Interviewer: The target is an HTH arsR-type domain-containing protein.

Its sequence is: MSAARDQGHVLDPRQAQALKKKMKPEPVLRELSETFKALGDLTRTRIIFLLSQAELSVGDVAQILVLSPSAVSHQLRLLRNLHLVKVRRQGKTSFYCLDDQHIENLFREGLRHVAER

The starting minibinder is: MSEKLKKLKKAALEYLEFKMKKEKDSPEYEDLKDLYEYVKTYEYESEEEFREDMEDLFEAMAKRYGPDDEYREEFEELIEKATS

Co-folded model of the target and the binder:
Amino acid sequence: MSAARDQGHVLDPRQAQALKKKMKPEPVLRELSETFKALGDLTRTRIIFLLSQAELSVGDVAQILVLSPSAVSHQLRLLRNLHLVKVRRQGKTSFYCLDDQHIENLFREGLRHVAER
Amino acid sequence: MSEKLKKLKKAALEYLEFKMKKEKDSPEYEDLKDLYEYVKTYEYESEEEFREDMEDLFEAMAKRYGPDDEYREEFEELIEKATS
């Protein structure tokens, strides 16, 4: 008890080193950072919400959100490259949905956070 | 960018210019203008990527403005001419 309070800082060197060793590799944290950055856009958030509810084409999303087809296609390609959505071709039409359950859970928890404030 | 991709992109831009002139007083004009600028500026990495994007974009145009097959058929004809 008293030894910990006598130190000039909140962490001793062993605790600091242990935390440093727990740090995730920078490429992993960078990818996570890009994921959050993508989610921080209102248009992309609206698209992601729709795709959490149904598998949709570019035309479906553009119609529902009243966005230009080019704007929707651009956003879906960005989300696909970040592995937030995935695509399935059926004939000559692409249908999009959320990439996996982890992305669905991340978005749902964000919605719960906002609703509980 | 491949020579075939350059020809396909040029054909798509020419088609969109044609549609913009035809539809300049129609509600779809602004979407056609946005689509033209998108196709003009987007850097496609392959012919497959380009073709899939065009199919999806024209599906969206047809769904909004109809009829369902007009944009697809007109685009397919233009692409056939450009690559023959």
């Amino acid at each position: 008890m008293s030894a910990a309070r006598d130190q000039g800082h909140v962490l001793d060197p062993r605790q600091a080193q242990a935390l440093k060793k727990k740090m995730k590799p920078e490429p992993v944290l960078r990818e996570l950072s890009e994921t959050f950055k993508a989610l921080g856009d209102l248009t992309r958030t609206r698209i992601i919400f729709l795709l959490s509810q149904a598998e949709l084409s570019v035309g479906d999303v553009a119609q529902i959100l009243v966005l230009s087809p080019s704007a929707v296609s651009h956003q879906l390609r960005l989300l696909r490259n970040l592995h937030l959505v995935k695509v399935r071709r059926q004939g000559k039409t692409s249908f999009y949905c959320l990439d996996d359950q982890h992305i669905e859970n991340l978005f749902r928890e964000g919605l719960r956070h906002v609703a509980e404030r | 960018m491949s020579e075939k991709l350059k020809k396909l992109k040029k054909a798509a831009l020419e088609y969109l210019e044609f549609k913009m002139k035809k539809e300049k007083d129609s509600p779809e004009y602004e979407d056609l203008k946005d689509l033209y600028e998108y196709v003009k500026t987007y850097e496609y990495e392959s012919e497959e990527e380009f073709r899939e994007d065009m199919e999806d974009l024209f599906e969206a145009m047809a769904k909004r403005y109809g009829p369902d097959d007009e944009y697809r058929e007109e685009f397919e004809e233009l692409i056939e001419k450009a690559t023959s």

All structures and outcomes here are a model's predictions, plausible but unconfirmed by measurement.

The first mutant of the binder carries p.Asp56Ser and p.Arg64His. What happens?

Designer: Both sit in helix 3. Asp56 forms a salt bridge with target Arg89, hydrogen-bonds to target Ser94 and touches target Val58, while Arg64 bonds to the target backbone at Ala62 and Leu67. The predicted loss is large, and no reliable binding arrangement emerges. Serine probably lacks the charge and reach of aspartate, but either mutation could be responsible.

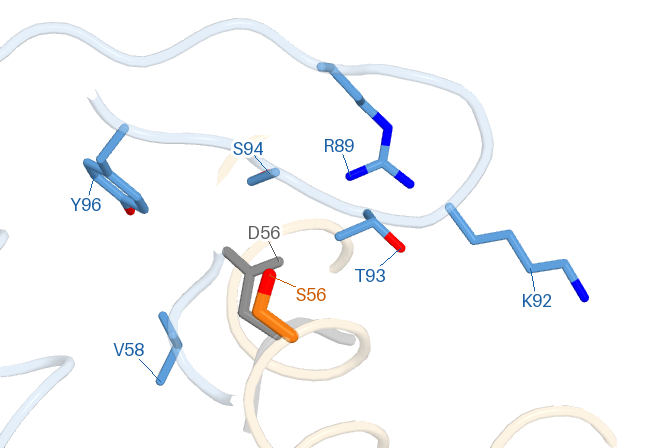
Binder p.Asp56Ser is shown with the old side chain gray, the new one orange, and target residues including Val58, Arg89 and Ser94 blue. In every panel, a dashed line is a polar contact in that particular model; some don't hold up in repeat predictions, and the text doesn't count them.

Interviewer: What about p.Asp34Glu with p.Tyr42Arg?

Designer: Asp34, in helix 2, grazes target Ser68 and Ser70, and the loop residue Tyr42 rests against target Arg77. This mutant brings a predicted loss. Glu34 gains a hydrogen bond to Ser68, but Arg42 puts a positive charge beside Arg77, which loses its salt bridges to binder Asp53 and Glu49. Repulsion is the likely cause.

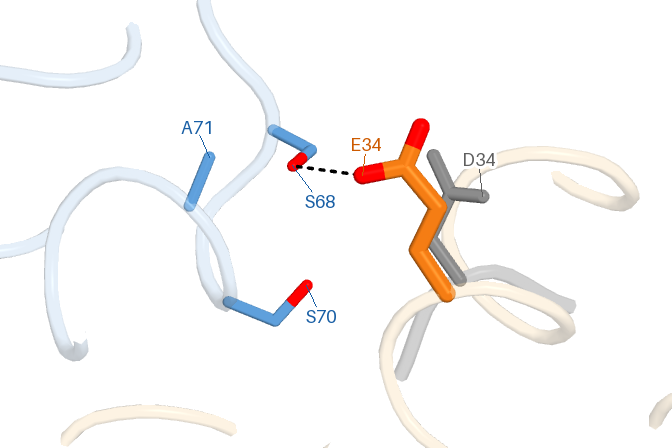
Binder p.Asp34Glu appears beside target Ser68, Ser70 and Ala71.

Interviewer: And p.Tyr42Trp with p.Asp56Lys?

Designer: Tyr42 contacts target Arg77, and Asp56 holds target Arg89 and Ser94. A large loss is predicted, with no dependable placement of the binder. Lysine would bring a like charge toward Arg89, a plausible explanation, though the tryptophan may contribute.

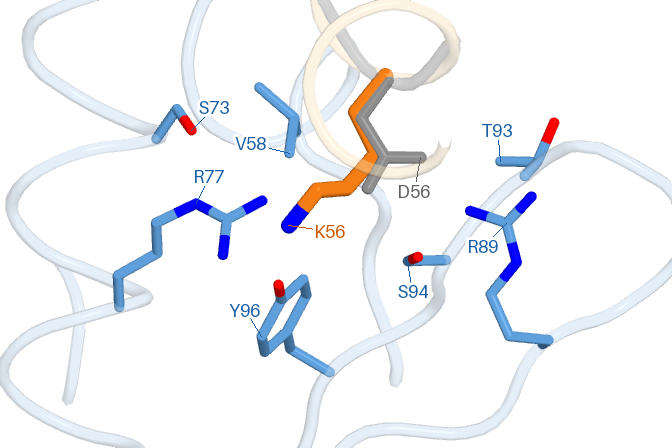
Binder p.Asp56Lys is overlaid on the earlier pose, near target Val58, Arg89 and Ser94.

Interviewer: How do p.Lys63Tyr and p.Arg64Lys fare?

Designer: In helix 3, Lys63 touches target Gly59 and pairs with target Asp60, while Arg64 bonds to the target backbone. The prediction is essentially unchanged, so the starting design remains the running best. Tyr63 lies against target Gly59 and Gln63, and Lys64 only brushes target Leu67. The old polar contacts seem dispensable, or the new packing offsets them.

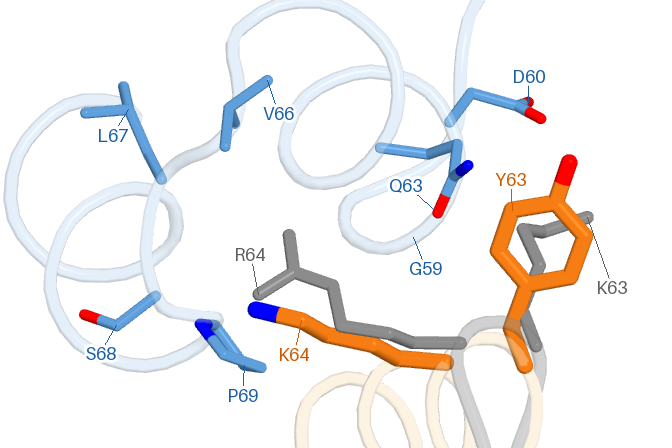
Binder p.Lys63Tyr and p.Arg64Lys are drawn with target Gly59, Asp60, Gln63 and Leu67.

Interviewer: What comes of p.Tyr42Asn and p.Glu52Asp?

Designer: Tyr42 leans on target Arg77, and Glu52, in helix 3, on target Arg89. Neither gain nor loss is predicted. Asp52 adds a salt bridge to Arg89, while Asn42 hardly reaches Arg77 and binder Asp53 stops packing against it. These effects may cancel.

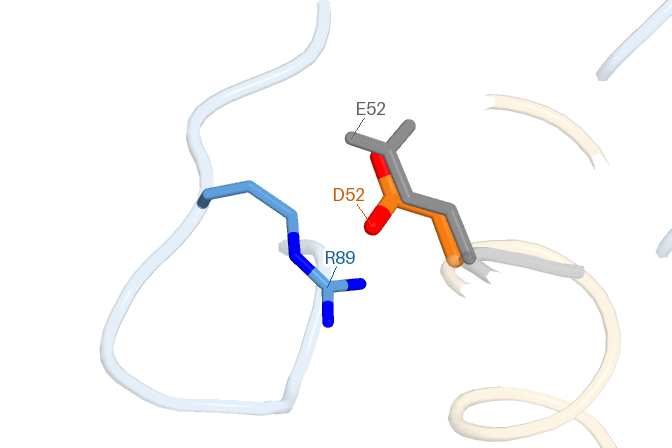
Binder p.Glu52Asp faces target Arg89.

Interviewer: What about p.Glu49Asp with p.Leu57Ile?

Designer: Both are in helix 3, where Glu49 pairs with target Arg77 and Leu57 touches target Pro69 and Ser73. The predicted gain is large, and this mutant becomes the running best. Asp49 bridges both target Arg77 and Arg80, and Ile57 adds target Ser70 to the leucine's contacts. Binder Asp31 and Asp34 engage target Ser68, although binder Glu59 loses its contacts with target Ser57, Gly59 and Thr93. The shorter acid and the differently branched side chain may seat the binder better, but their contributions cannot be separated.

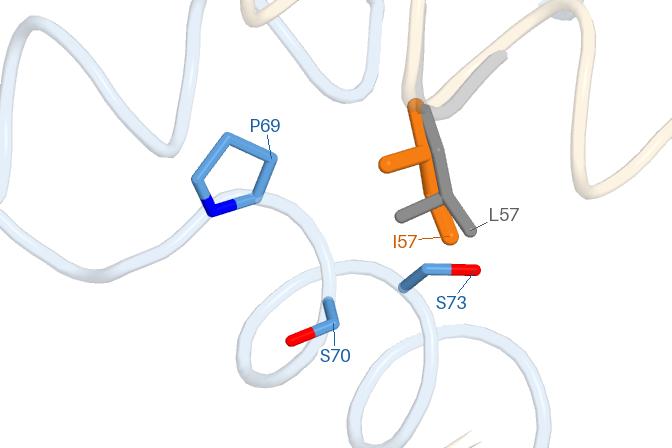
Binder p.Leu57Ile is shown with target Pro69, Ser70 and Ser73.

Interviewer: On that background, what do p.Tyr42Val and p.Glu52Ala do?

Designer: Tyr42 now touches target His74 and hydrogen-bonds to target Arg77, and Glu52 lies against target Arg89. There is a predicted gain, so both mutations join the running best. The smaller residues still touch their respective arginines, and binder Tyr38 gains a hydrogen bond to Arg77 and contact with target Ser73. Less bulk may let Tyr38 settle closer.

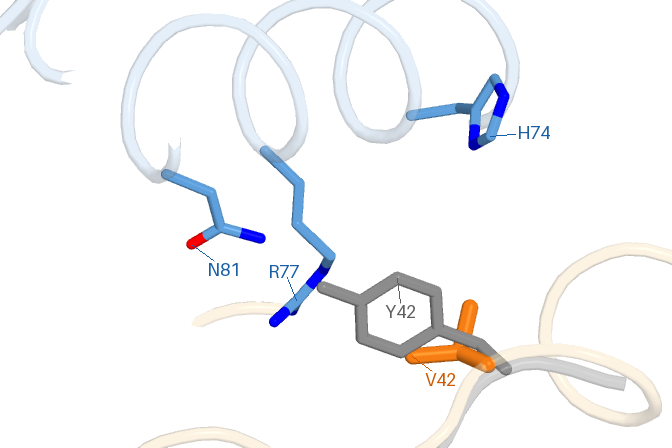
Binder p.Tyr42Val appears with target His74, Arg77 and Asn81.

Interviewer: And p.Asp34Glu with p.Ala52Trp?

Designer: Asp34 hydrogen-bonds to target Ser68, and Ala52 touches target Arg89. The prediction stays about level, and neither mutation is kept. Glu34 preserves the bond, and Trp52 spans target Arg89 and Lys92. That added packing may be offset as binder Asp31 leaves target Pro69 and binder Ile57 leaves target Ser70.

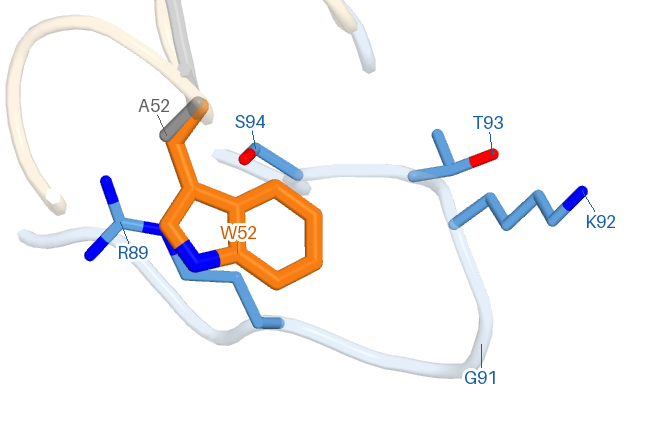
Binder p.Ala52Trp is drawn near target Arg89 and Lys92.

Interviewer: What follows from p.Asp53Glu and p.Glu76Gly?

Designer: Asp53, in helix 3, hydrogen-bonds to target Ser73 and pairs with target Arg77. Glu76, in helix 4, pairs with target Lys92. The result is a predicted loss. Glu53 keeps both interactions, but binder Tyr38 slips off Ser73, and Gly76 makes no lasting contact. The longer acid may crowd its neighbors, or glycine may loosen its helix.

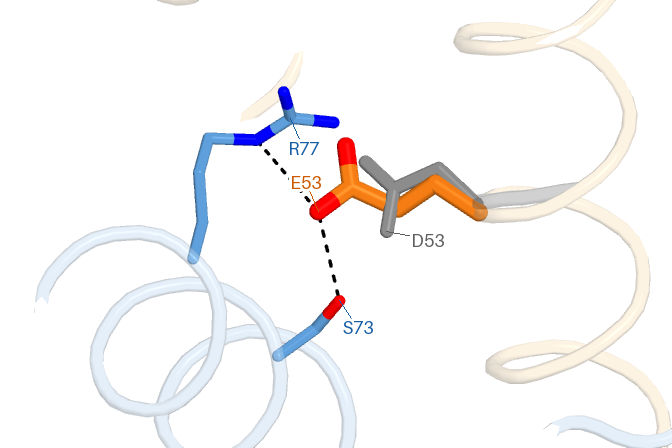
Binder p.Asp53Glu sits by target Ser73 and Arg77.

Interviewer: How about p.Ala52Asp with p.Glu76Trp?

Designer: Ala52 contacts target Arg89, and Glu76 bridges to target Lys92. No appreciable change is predicted. Asp52 gains a salt bridge to Arg89 as binder Glu55 loses its own, apparently an even trade. Trp76 has no steady partner, suggesting that the Lys92 bridge is not essential.

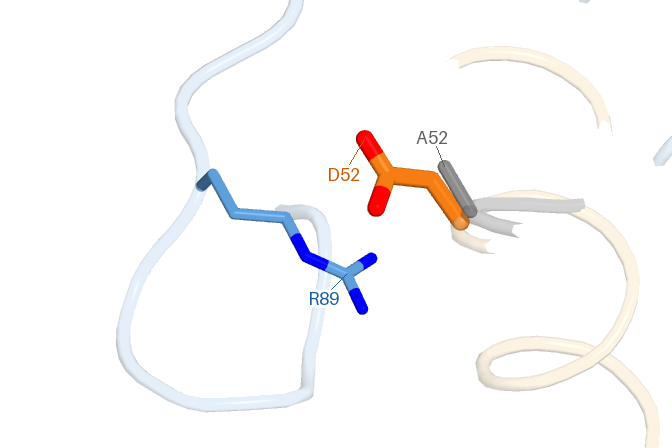
Binder p.Ala52Asp is shown beside target Arg89.

Interviewer: What do p.Leu35Ile and p.Tyr38Ser do in helix 2?

Designer: Leu35 touches target Ser70, while Tyr38 covers target Ser70, Ser73 and His74 and bonds to Arg77. Together the mutations give a predicted loss. Both new residues merely skim Ser70, although binder Glu59 regains its hydrogen bonds. Removing the broad aromatic ring is the likelier cause, but it is not isolated.

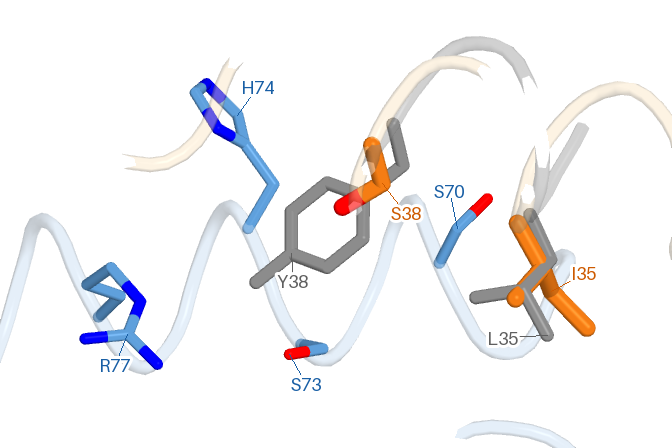
Binder p.Tyr38Ser and p.Leu35Ile appear with target Ser70, Ser73, His74 and Arg77.

Interviewer: And p.Asp49Trp with p.Lys63Arg?

Designer: Asp49 pairs with target Arg77 and Arg80, and Lys63 with target Asp60. A loss is predicted. Arg63 keeps its salt bridge and adds a hydrogen bond to target Ser57, but Trp49 only rests against Arg77, and binder Tyr38, Tyr44 and Ala52 lose packing contacts. A bulky neutral ring probably suits the two arginines less than an acid does.

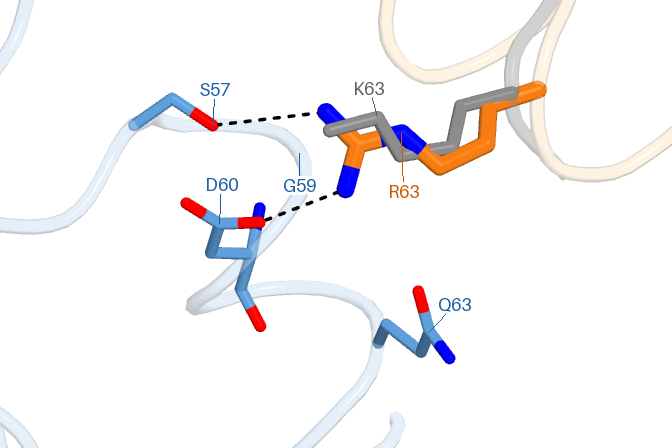
Binder p.Lys63Arg is drawn with target Ser57, Gly59 and Asp60.

Interviewer: What happens with p.Asp49Val and p.Ala60Leu?

Designer: Asp49 holds those same arginines, and Ala60, in helix 3, nestles against target Val58 and Pro69. This is a large predicted loss, leaving the binder's position uncertain. Valine cannot form salt bridges, and leucine may be too big for the alanine's space.

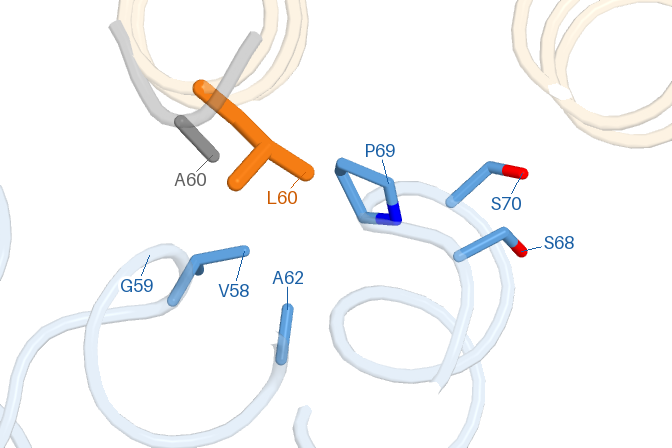
Binder p.Ala60Leu is laid onto the earlier pose, near target Val58 and Pro69.

Interviewer: How does p.Asp53Leu with p.Arg72Glu fare?

Designer: Asp53 engages target Ser73 and Arg77, while Arg72, in helix 4, sits near the like charge of target Lys92. The mutant shows a predicted loss. Leu53 scarcely meets either partner, Glu72 finds no stable contact, and binder Tyr38 shifts its hydrogen bonding from Arg77 to target Ser73 and His74. Losing the aspartate's polar contacts probably outweighs any relief from repulsion.

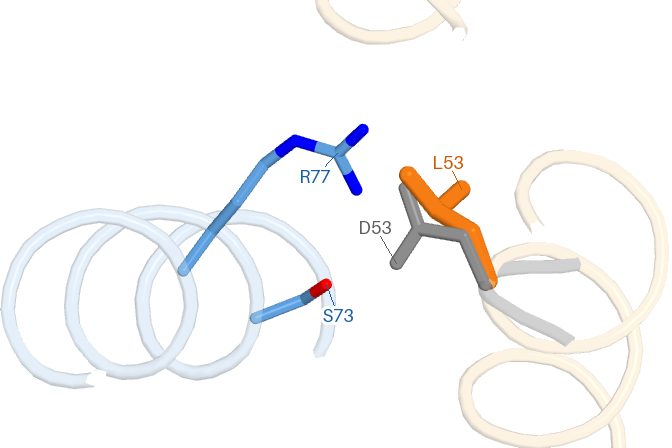
Binder p.Asp53Leu appears beside target Ser73 and Arg77.

Interviewer: What about p.Met61Val and p.Glu76Met?

Designer: Met61, in helix 3, grazes target Pro69, and Glu76 pairs with target Lys92. The prediction is a loss. Val61 packs against Pro69, but binder Ala60 leaves target Val58, and Met76 holds no contact. Since removing Glu76 is tolerated in another mutant, altered packing around position 61 may be responsible.

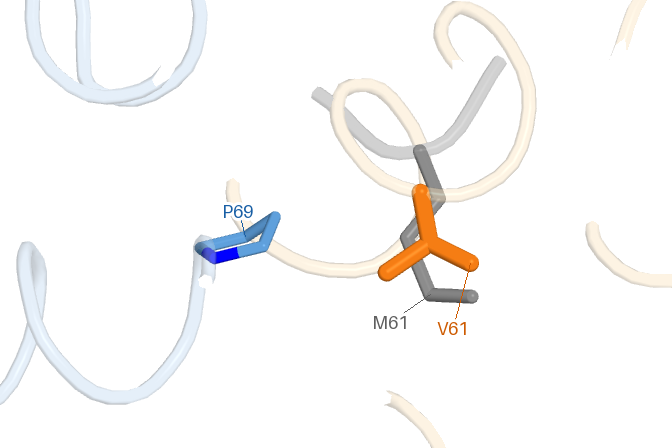
Binder p.Met61Val is shown with target Pro69.

Interviewer: And p.Met61Val alongside p.Ala60Thr?

Designer: Ala60 fits against target Val58 and Pro69, which Met61 only brushes. Here the predicted loss is large, with no trustworthy arrangement. The previous mutant still docks with Val61, so suspicion falls on threonine, whose branched side chain may not fit.

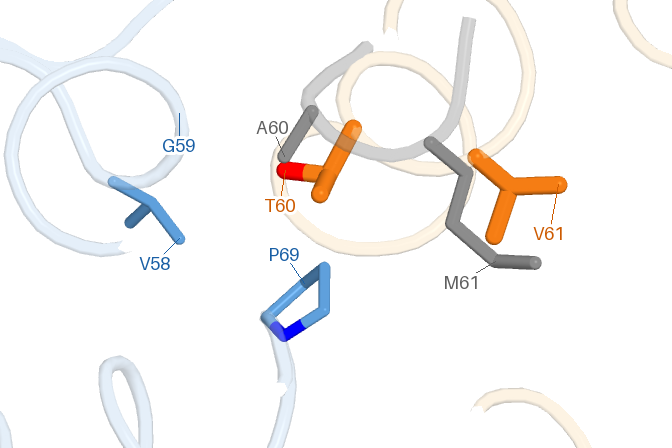
Binder p.Ala60Thr and p.Met61Val are overlaid on the earlier pose, with target Val58, Gly59 and Pro69.

Interviewer: What comes of p.Tyr44Glu with p.Ala52Trp?

Designer: The loop residue Tyr44 lies against target Arg77, and Ala52 against target Arg89. A predicted loss follows. Glu44 hardly reaches Arg77, Trp52 moves onto target Val87, and binder Asp49 loses its bridge to target Arg80. Trp52 is tolerated in an earlier mutant, so the missing tyrosine ring is the likelier cause.

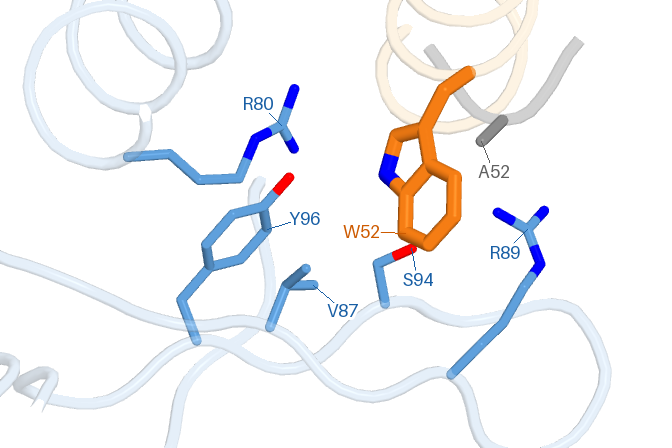
Binder p.Ala52Trp is drawn among target Arg80, Val87 and Arg89.

Interviewer: How about p.Tyr44Asn and p.Asp56Leu?

Designer: Tyr44 flanks target Arg77, and Asp56 links target Arg89 and Ser94. The pair produces a large predicted loss and no convincing complex. Leucine resembles aspartate in shape but offers neither its charge nor its hydrogen bonds. That probably matters, though the change at position 44 may add to it.

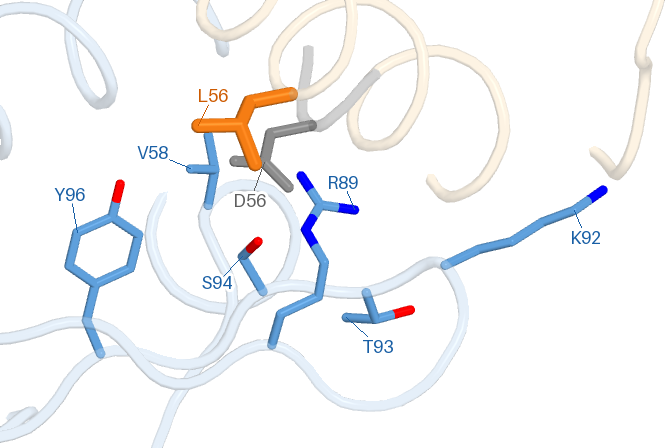
Binder p.Asp56Leu appears with target Val58, Arg89 and Ser94.

Interviewer: What do p.Tyr38Arg and p.Arg72Asp do?

Designer: Tyr38 spans target Ser70, Ser73, His74 and Arg77, and Arg72 lies near target Lys92. A large loss is predicted, with the complex too uncertain to assign contacts. Arg38 may be repelled by Arg77, although a role for Asp72 cannot be excluded.

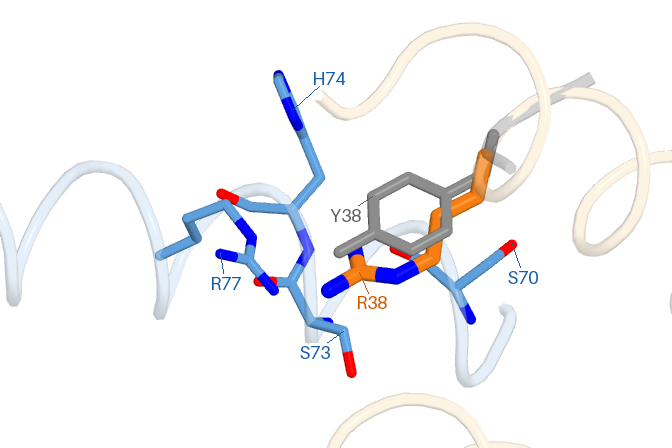
Binder p.Tyr38Arg is laid onto the earlier pose, beside target Ser70, Ser73, His74 and Arg77.

Interviewer: Which design is best overall?

Designer: The one carrying p.Tyr42Val, p.Glu49Asp, p.Glu52Ala and p.Leu57Ile, a large predicted gain over the start.

Its sequence is: MSEKLKKLKKAALEYLEFKMKKEKDSPEYEDLKDLYEYVKTVEYESEEDFRADMEDIFEAMAKRYGPDDEYREEFEELIEKATS

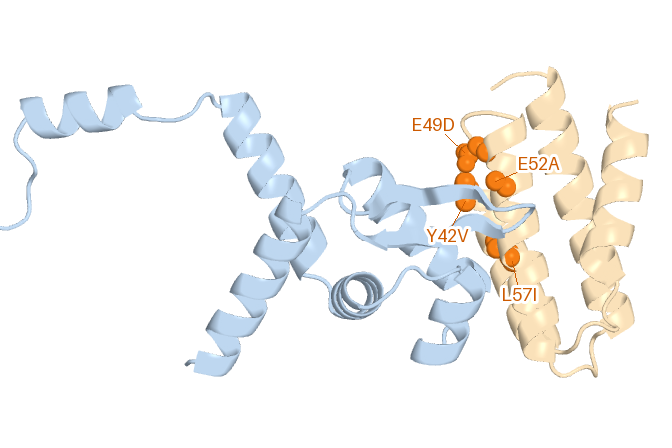
The whole complex shows the target in pale blue and the binder in pale orange, with side chains that differ from the start as orange spheres.

Interviewer: What does this target want from a binder?

Designer: The predictions favor short acids along helix 3: Asp49 facing target Arg77 and Arg80, Asp53 facing target Ser73 and Arg77, and Asp56 facing target Arg89 and Ser94. They also favor close packing around target Pro69, from binder Ile57 and a small Ala60, with Met61 retained beside them. Around target Arg77, the preferred binder residues are the aromatic Tyr38 and Tyr44 and a compact Val42.

Binder position 52 accepts varied side chains, and positions 34, 63 and 64 appear to allow some change. The predictions disfavor positive charge at binder positions 38, 42 and 56, extra bulk at 60, and removing any of those three aspartates. Because the mutations all come in pairs, each of these preferences remains an inference.